# Reading a nanobody interface, swap by swap

The surface this nanobody covers spans a helix, a loop and a strand, with charged side chains surrounding a few hydrophobic ones. It belongs to undecaprenyl-phosphate 4-deoxy-4-formamido-L-arabinose transferase from Eubacteriales, and the sequence shown may be just one domain.

Target: MNITDVAIIIPCYNPDEKFINFLNDLTEAGYENIIVINDGSKKDTRHFFDEAVRKYKCDLVFHSINLGQGRAYKTGFNYYLSDACGGGV

Starting nanobody: QVQLQESGGGLVQAGGSLRLSCAVSGISLSILLMYWYRQAPGKQRELVAIITPSGYITYADSAKGRFTISRDNTKNTVYLQMDNLKPEDTAVYYCNAYRRGRNYWGQGTQVTVSS

Predicted structure:
Amino acid sequence: MNITDVAIIIPCYNPDEKFINFLNDLTEAGYENIIVINDGSKKDTRHFFDEAVRKYKCDLVFHSINLGQGRAYKTGFNYYLSDACGGGV
Amino acid sequence: QVQLQESGGGLVQAGGSLRLSCAVSGISLSILLMYWYRQAPGKQRELVAIITPSGYITYADSAKGRFTISRDNTKNTVYLQMDNLKPEDTAVYYCNAYRRGRNYWGQGTQVTVSS
């Protein structure tokens, strides 16, 4: 399985700089299919999502409520990272 | 096989409007990150707007409030509505598509805004 064929799905609630650092690590590792799920984040975090799209070539999907990370998967090699956002490690 | 063709450029007076189109063939628009860039003579190419596969939109500061990116997946076409045009908007406008490390570029369409 080529790393560039893998879809990485990142549920994200209220991101901070750790989210951007993680996206940088993923793109430096060669992941090119990154989908960020904005799980109802506060408006003042919008710029992190804008940066994800502009700099890291992410797609962005909105959830209107926090529905949990398990609903995002459609493929067998999805990376699920529930702790990338919101200050949790 | 993937081709992007811009159209809708031209000469317009300041304060006027233009709508640019980017027709995409060879790949479905629904899976692409789509960009509008522009490049004025002697300047670096700069981002104008982005629309993602899911429909998320972001704008460069220079475009906010005056330009609107949109798409029609049934026509496989992305648009840039440009209102209240200024002479500093004069540039060649390019559409760009990204998917899985691959970039596709159109040849550009000239927009000239006269005072």

Nothing here is measured in a lab: the structures are computed, and each effect is judged by a structure prediction model's interface score. Numbering runs sequentially along each chain rather than following an antibody scheme.

At the start, the binder's CDR2 loop makes most of the contacts, meeting target Arg46, Asp50, Val53 and Arg54 on the helix and Asp59, Leu60 and Phe62 on the strand. Binder Leu33 and Tyr98 rest against target Lys57 in the connecting loop. Each design is built from, and compared with, the best so far, called the parent sequence.

## 1. Thr52→Val

Thr52→Val, in CDR2, leaves predicted affinity about level. Binder Thr52 touches target Val53 and Asp59 and hydrogen bonds to the latter. Valine, with a methyl in place of the hydroxyl, keeps only the Val53 contact, and binder Ser54 also loses its bonds to Asp59. New contacts may compensate, including binder Ser54 with target Val61 and binder Arg100 with target Asn33. The parent sequence stays.

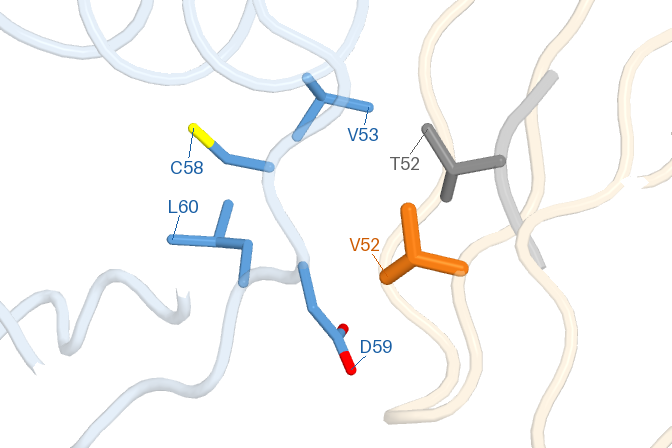
Thr52→Val beside target Val53, Asp59 and Leu60, with the old side chain gray, the new one orange and target residues blue. In every panel, a dashed line is a polar contact in that particular model; only those that persist from model to model count as bonds in the text.

## 2. Ile50→Tyr + Pro53→Asn + Tyr98→Met

With Ile50→Tyr + Pro53→Asn + Tyr98→Met, the design is predicted to bind far worse and is dropped. In the parent sequence, Ile50 lies against target Val53 and Arg54, Pro53 against target Asp59, and Tyr98, in CDR3, against target Lys57. The variant cannot be placed reliably on the target. A bulky tyrosine might crowd the helix, but no single swap can be blamed.

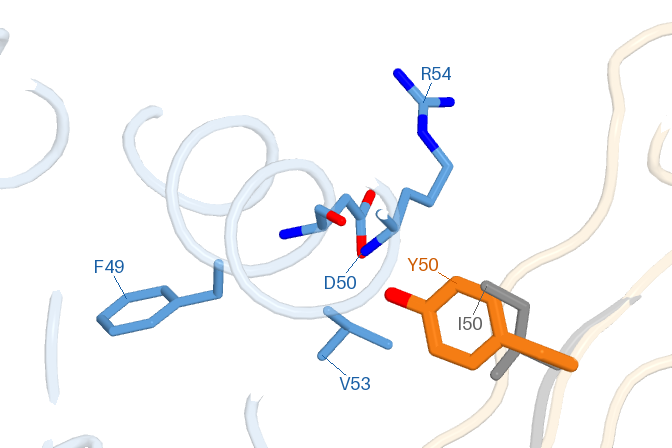
Ile50→Tyr near target Asp50, Val53 and Arg54, with the variant laid onto the earlier design's pose.

## 3. Pro53→Thr

Predicted binding hardly moves with Pro53→Thr. Proline rests against target Asp59 but cannot donate a hydrogen bond, whereas threonine bonds to it through both backbone and side chain. Meanwhile binder Thr52 and the Ser54 backbone give up their bonds to Asp59, so the loop seems mostly to exchange one set of donors for another. The swap is not kept.

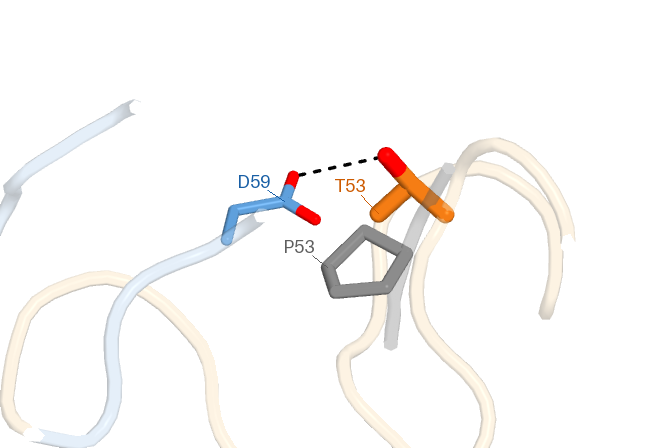
Pro53→Thr beside target Asp59.

## 4. Tyr98→Lys

Tyr98→Lys is expected to reduce affinity. The binder loses an aromatic ring that lies against target Lys57, and this contact may help seat CDR3 in the current parent sequence. The variant's position is too uncertain to show what the new lysine does, and the design is set aside.

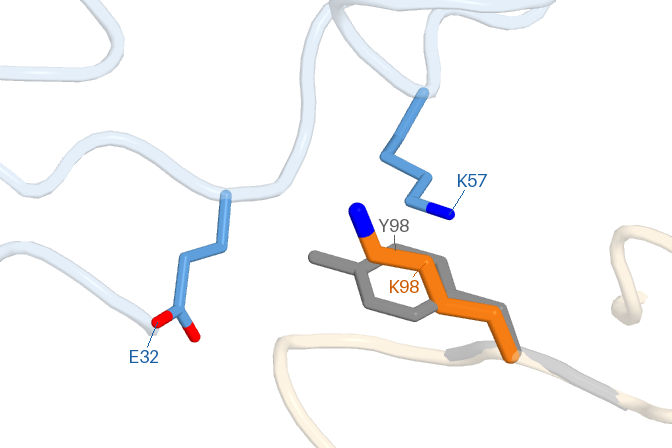
Tyr98→Lys near target Glu32 and Lys57, with the variant laid onto the earlier design's pose.

## 5. Tyr35→Lys

Predicted affinity falls sharply with Tyr35→Lys, in CDR1. Binder Tyr35 only grazes target Val53 and Lys57, so its contacts do not explain so large an effect, and the variant has no trustworthy binding geometry. The ring may support neighbouring binder residues, or a positive charge may be unwelcome at this spot. Tyrosine stays.

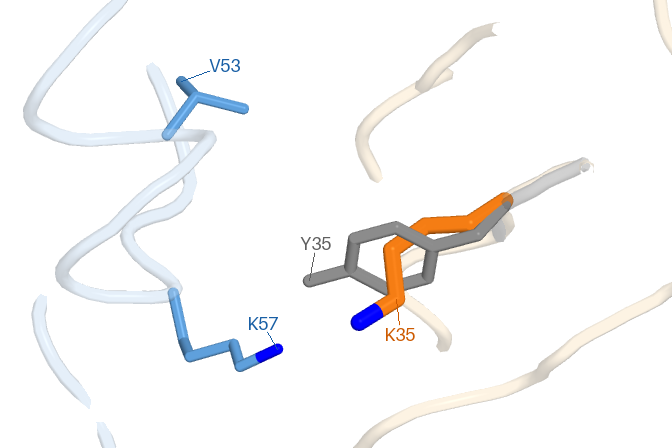
Tyr35→Lys near target Val53 and Lys57, with the variant laid onto the earlier design's pose.

## 6. Gly101→Ser

Gly101→Ser, in CDR3, is about equal to the parent sequence by the score. Glycine scarcely reaches target Glu32, while serine forms a hydrogen bond with it. An exposed bond competes with water, which may be why it adds so little here. The swap is not carried forward.

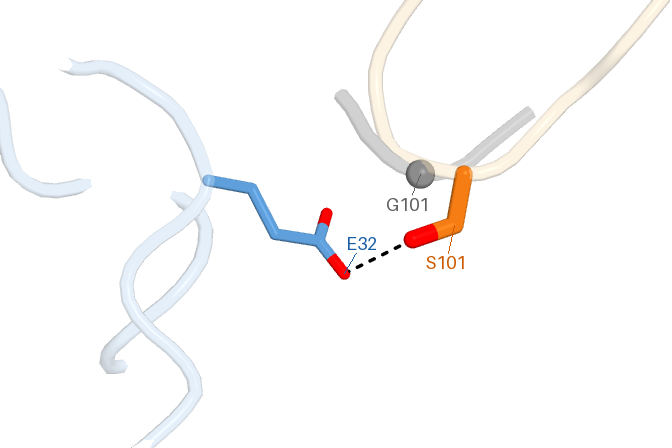
Gly101→Ser beside target Glu32.

## 7. Thr58→Val

Thr58→Val, in CDR2, is predicted to strengthen binding. Binder Thr58 makes only marginal contact with target Asp50, Val53 and Arg54, whereas valine settles against Asp50 and Val53. The two side chains are nearly the same shape, so the gain probably comes from presenting a nonpolar group to the hydrophobic part of the helix. This design becomes the parent sequence.

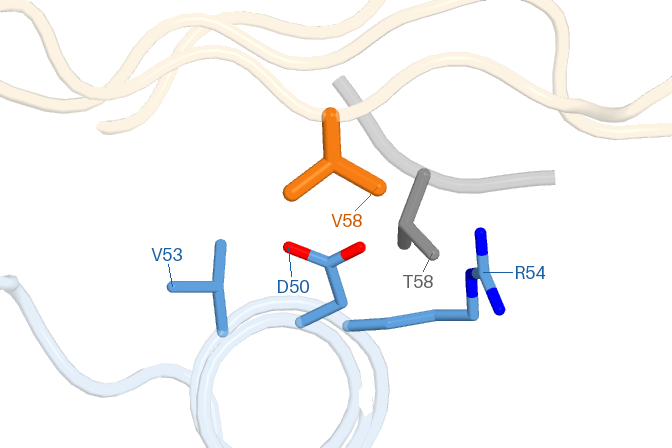
Thr58→Val facing target Asp50, Val53 and Arg54.

## 8. Tyr98→Lys

On the parent sequence carrying Val58, Tyr98→Lys is predicted to bind worse. Both the old and the new side chain lie against target Lys57. A flexible chain may be a poorer partner than a flat ring when it gains no hydrogen bond in return. Tyr98 is retained.

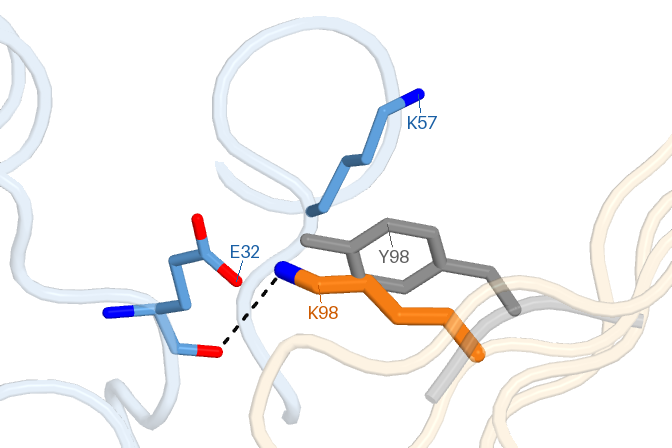
Tyr98→Lys beside target Glu32 and Lys57.

## 9. Leu33→Ile + Thr52→Val + Pro53→Thr

Together, Leu33→Ile + Thr52→Val + Pro53→Thr are expected to enhance affinity. Binder position 33, in CDR1, shifts its contact from target Lys57 to Asp59. Binder Val52 gives up the bond to Asp59 and lies against target Val53 and Leu60, while binder Thr53 bonds to Asp59 through backbone and side chain. There are losses too, including backbone bonds from binder Ile57 and Tyr59 to target Arg46 and Arg54.

The two CDR2 swaps, each neutral alone on the starting sequence, may be complementary: one supplies hydrophobic contact while the other takes over the aspartate. Ile33 and the earlier Val58 could also matter, so the credit cannot be divided. All three swaps enter the parent sequence.

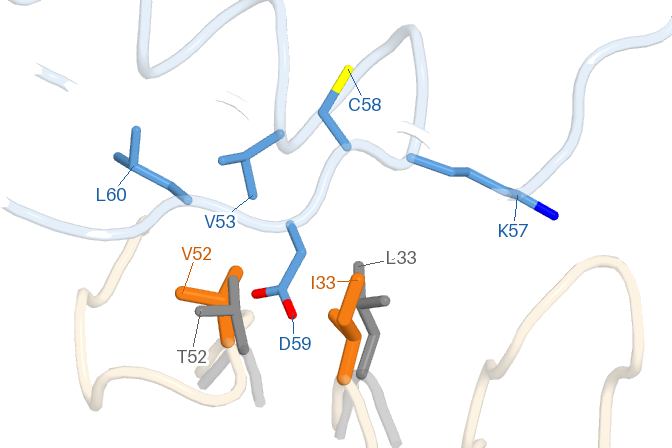
Thr52→Val + Leu33→Ile near target Val53, Lys57, Asp59 and Leu60.

## 10. Thr53→His

Thr53→His is far inferior by the score. Histidine keeps threonine's hydrogen bonds to target Asp59, and also touches and bonds to target Tyr79. These added contacts do not explain the drop, though the large ring may fit awkwardly where proline and threonine are accepted. Threonine stays.

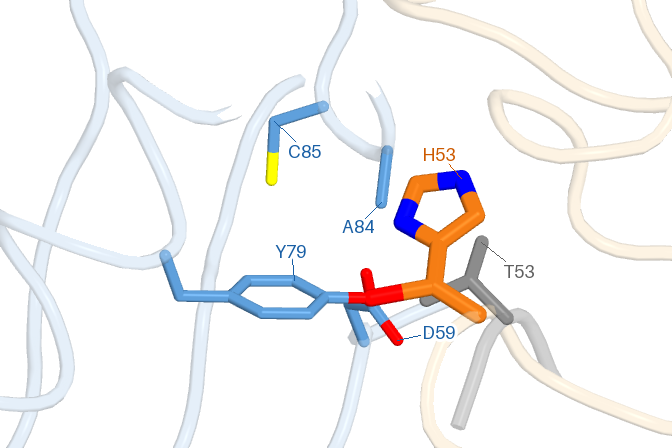
Thr53→His with target Asp59, Tyr79, Ala84 and Cys85.

## 11. Val52→Leu

Val52→Leu is predicted to weaken binding. Leucine meets the same target residues, Val53 and Leu60, but binder Thr53 loses its backbone bond to target Asp59. New contacts elsewhere, including binder Tyr35 and Asn96 with target Lys57, do not make up the difference. The longer side chain probably displaces CDR2 in a space suited to valine or threonine, and it is not kept.

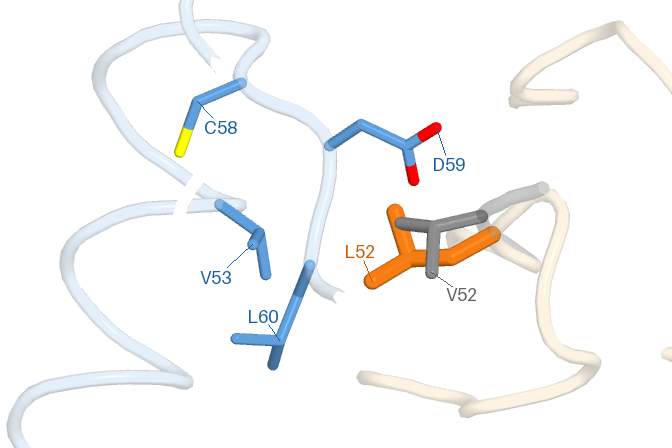
Val52→Leu near target Val53, Asp59 and Leu60.

## 12. Thr53→Lys

With Thr53→Lys, predicted affinity falls steeply. Lysine retains the backbone bond to target Asp59, forms salt bridges with target Asp59 and Asp83, and touches target Tyr79. Again the contacts look attractive and do not account for the result. Taken with histidine, this suggests that binder position 53 needs a compact residue more than a complementary charge. The parent sequence is unchanged.

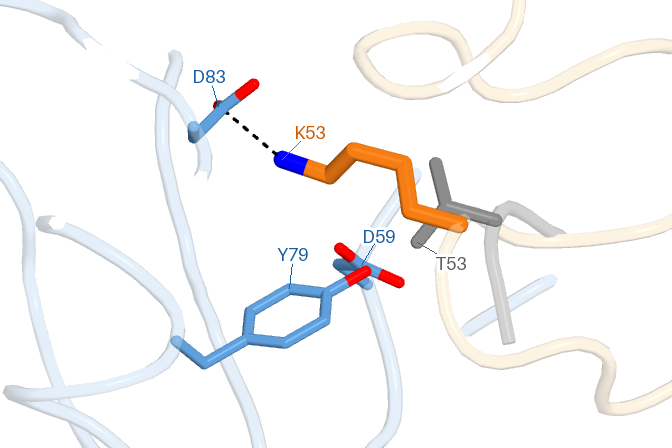
Thr53→Lys with target Asp59, Tyr79 and Asp83.

## 13. Ile33→Asn + Val52→Thr + Val58→Leu

The design with Ile33→Asn + Val52→Thr + Val58→Leu is predicted to bind far worse. Binder Asn33 leaves target Asp59 and bonds to the backbone of target Lys57. Binder Thr52 regains its bond to Asp59 but loses target Leu60, and binder Leu58 trades target Val53 for Arg54. Binder Thr53 also loses its backbone bond and packing with Asp59. Reduced hydrophobic contact and a shifted loop are plausible causes, but the swaps cannot be separated, and none is kept.

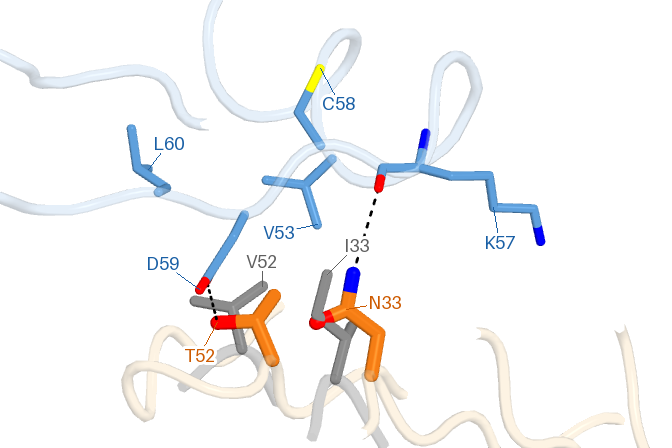
Val52→Thr + Ile33→Asn near target Val53, Lys57, Asp59 and Leu60.

## 14. Tyr98→Lys

On the parent sequence that now carries Ile33, Val52 and Thr53, Tyr98→Lys raises predicted affinity. Here tyrosine bonds to the backbone of target Glu32 and lies against target Lys57. Lysine bonds to the backbones of both, while binder Tyr35 gains contact with Lys57 and framework Tyr37 hydrogen bonds to it.

This swap is unfavorable in designs 4 and 8. The swaps from design 9 may have adjusted the pose so that the lysine's amino group reaches backbone oxygens, a reminder that a residue's value depends on its surroundings. Lys98 joins the parent sequence.

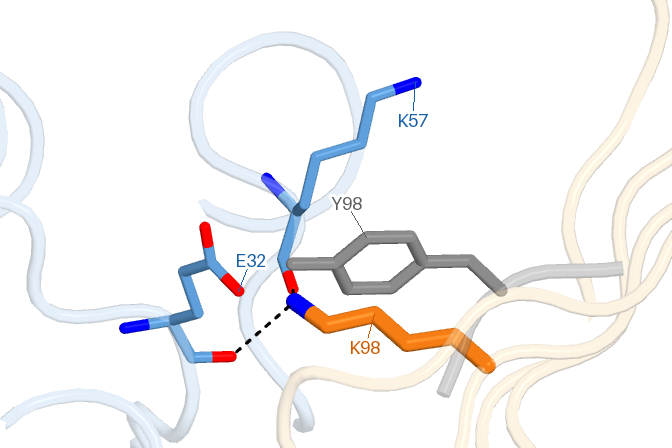
Tyr98→Lys with target Glu32 and Lys57.

## 15. Arg100→Leu

Arg100→Leu, in CDR3, makes no real difference to predicted binding. Arginine lies against target Asn33 and Tyr80 and forms a salt bridge with target Asp83. Leucine only brushes the first two and cannot form the bridge, while the backbone of binder Gly101 gains a bond to Asn33. Either the bridge contributes little or the new bond offsets it. Arg100 remains.

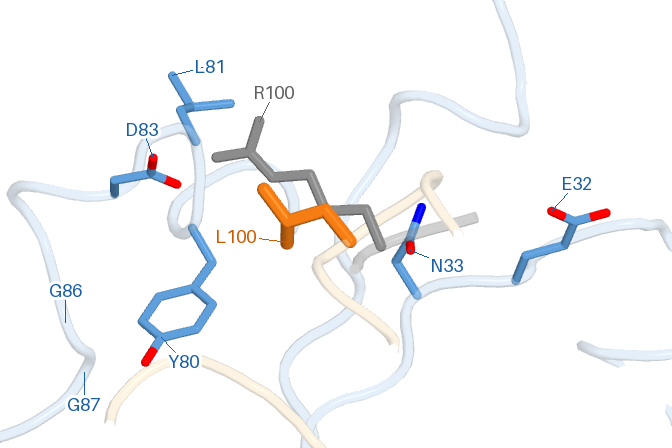
Arg100→Leu near target Asn33, Tyr80 and Asp83.

## 16. Gly101→Ser

With Lys98 in place, Gly101→Ser is superior by the score. Glycine makes only faint contact with target Thr4 and Glu32. Serine rests against both and hydrogen bonds to the Thr4 backbone and to target Asp5. In design 6 it reaches only Glu32, so the intervening swaps seem to have brought CDR3 within range of new partners. This design becomes the parent sequence.

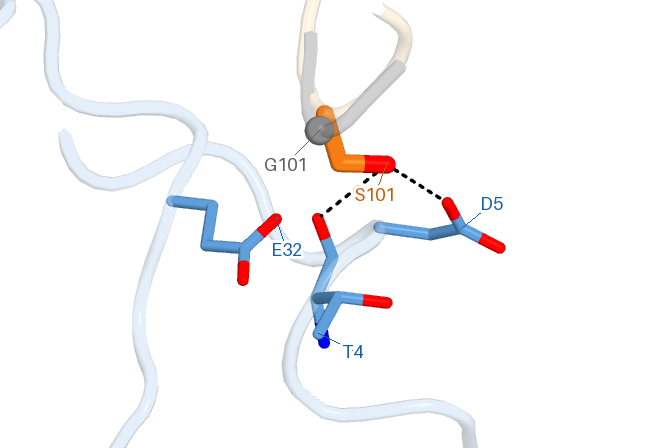
Gly101→Ser with target Thr4, Asp5 and Glu32.

## 17. Tyr56→Gly

Tyr56→Gly, in CDR2, is expected to reduce affinity. Binder Tyr56 lies against target Arg46, Leu60 and Phe62 and hydrogen bonds to Arg46 and Asp50, linking helix and strand. Glycine leaves just a glancing contact with Phe62. Losing both the ring and its hydroxyl probably explains the decline, and tyrosine stays.

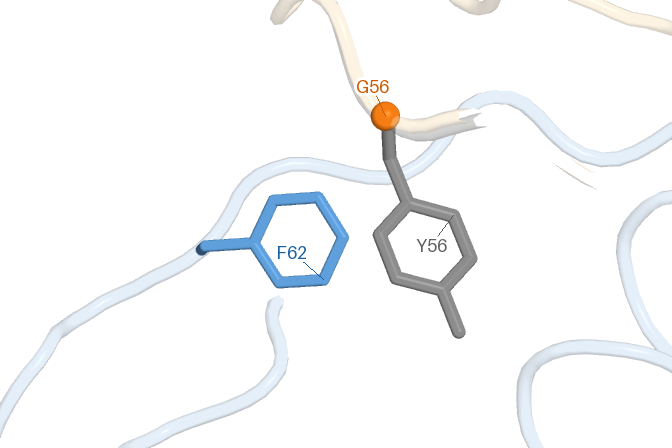
Tyr56→Gly near target Phe62, with the old binder laid onto the new pose.

## The best design

Design 16 is the best overall, carrying Leu33→Ile + Thr52→Val + Pro53→Thr + Thr58→Val + Tyr98→Lys + Gly101→Ser. It is predicted to bind far better than the starting nanobody, and its interface is modelled with confidence.

Final nanobody: QVQLQESGGGLVQAGGSLRLSCAVSGISLSILIMYWYRQAPGKQRELVAIIVTSGYIVYADSAKGRFTISRDNTKNTVYLQMDNLKPEDTAVYYCNAKRRSRNYWGQGTQVTVSS

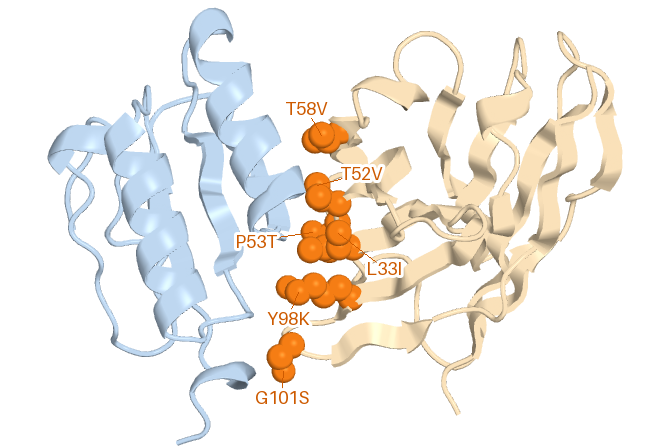
The final complex, with the target pale blue, the binder pale orange and side chains that differ from the start as orange spheres.

## What this target wants

The predictions favor a closely fitted CDR2. Valines at binder positions 52 and 58, alongside Ile50, cover target Val53, with Val52 also reaching Leu60. A compact hydrogen bond donor, binder Thr53, engages target Asp59 with Ile33 alongside. Binder Tyr56 provides the polar-tipped aromatic ring that spans helix and strand.

At the target's loops, the predictions favor tyrosines at binder positions 35 and 37 around target Lys57. On the remodelled binder they also favor Lys98, a long donor that reaches the target backbone, and Ser101, a small one near target Thr4 and Asp5. Neither helps on the starting sequence. Binder position 100 accepts arginine or leucine.

The predictions argue against histidine or lysine at binder position 53, leucine at 52, lysine at 35 and glycine at 56. On this surface, modelled fit appears to matter more than an extra salt bridge.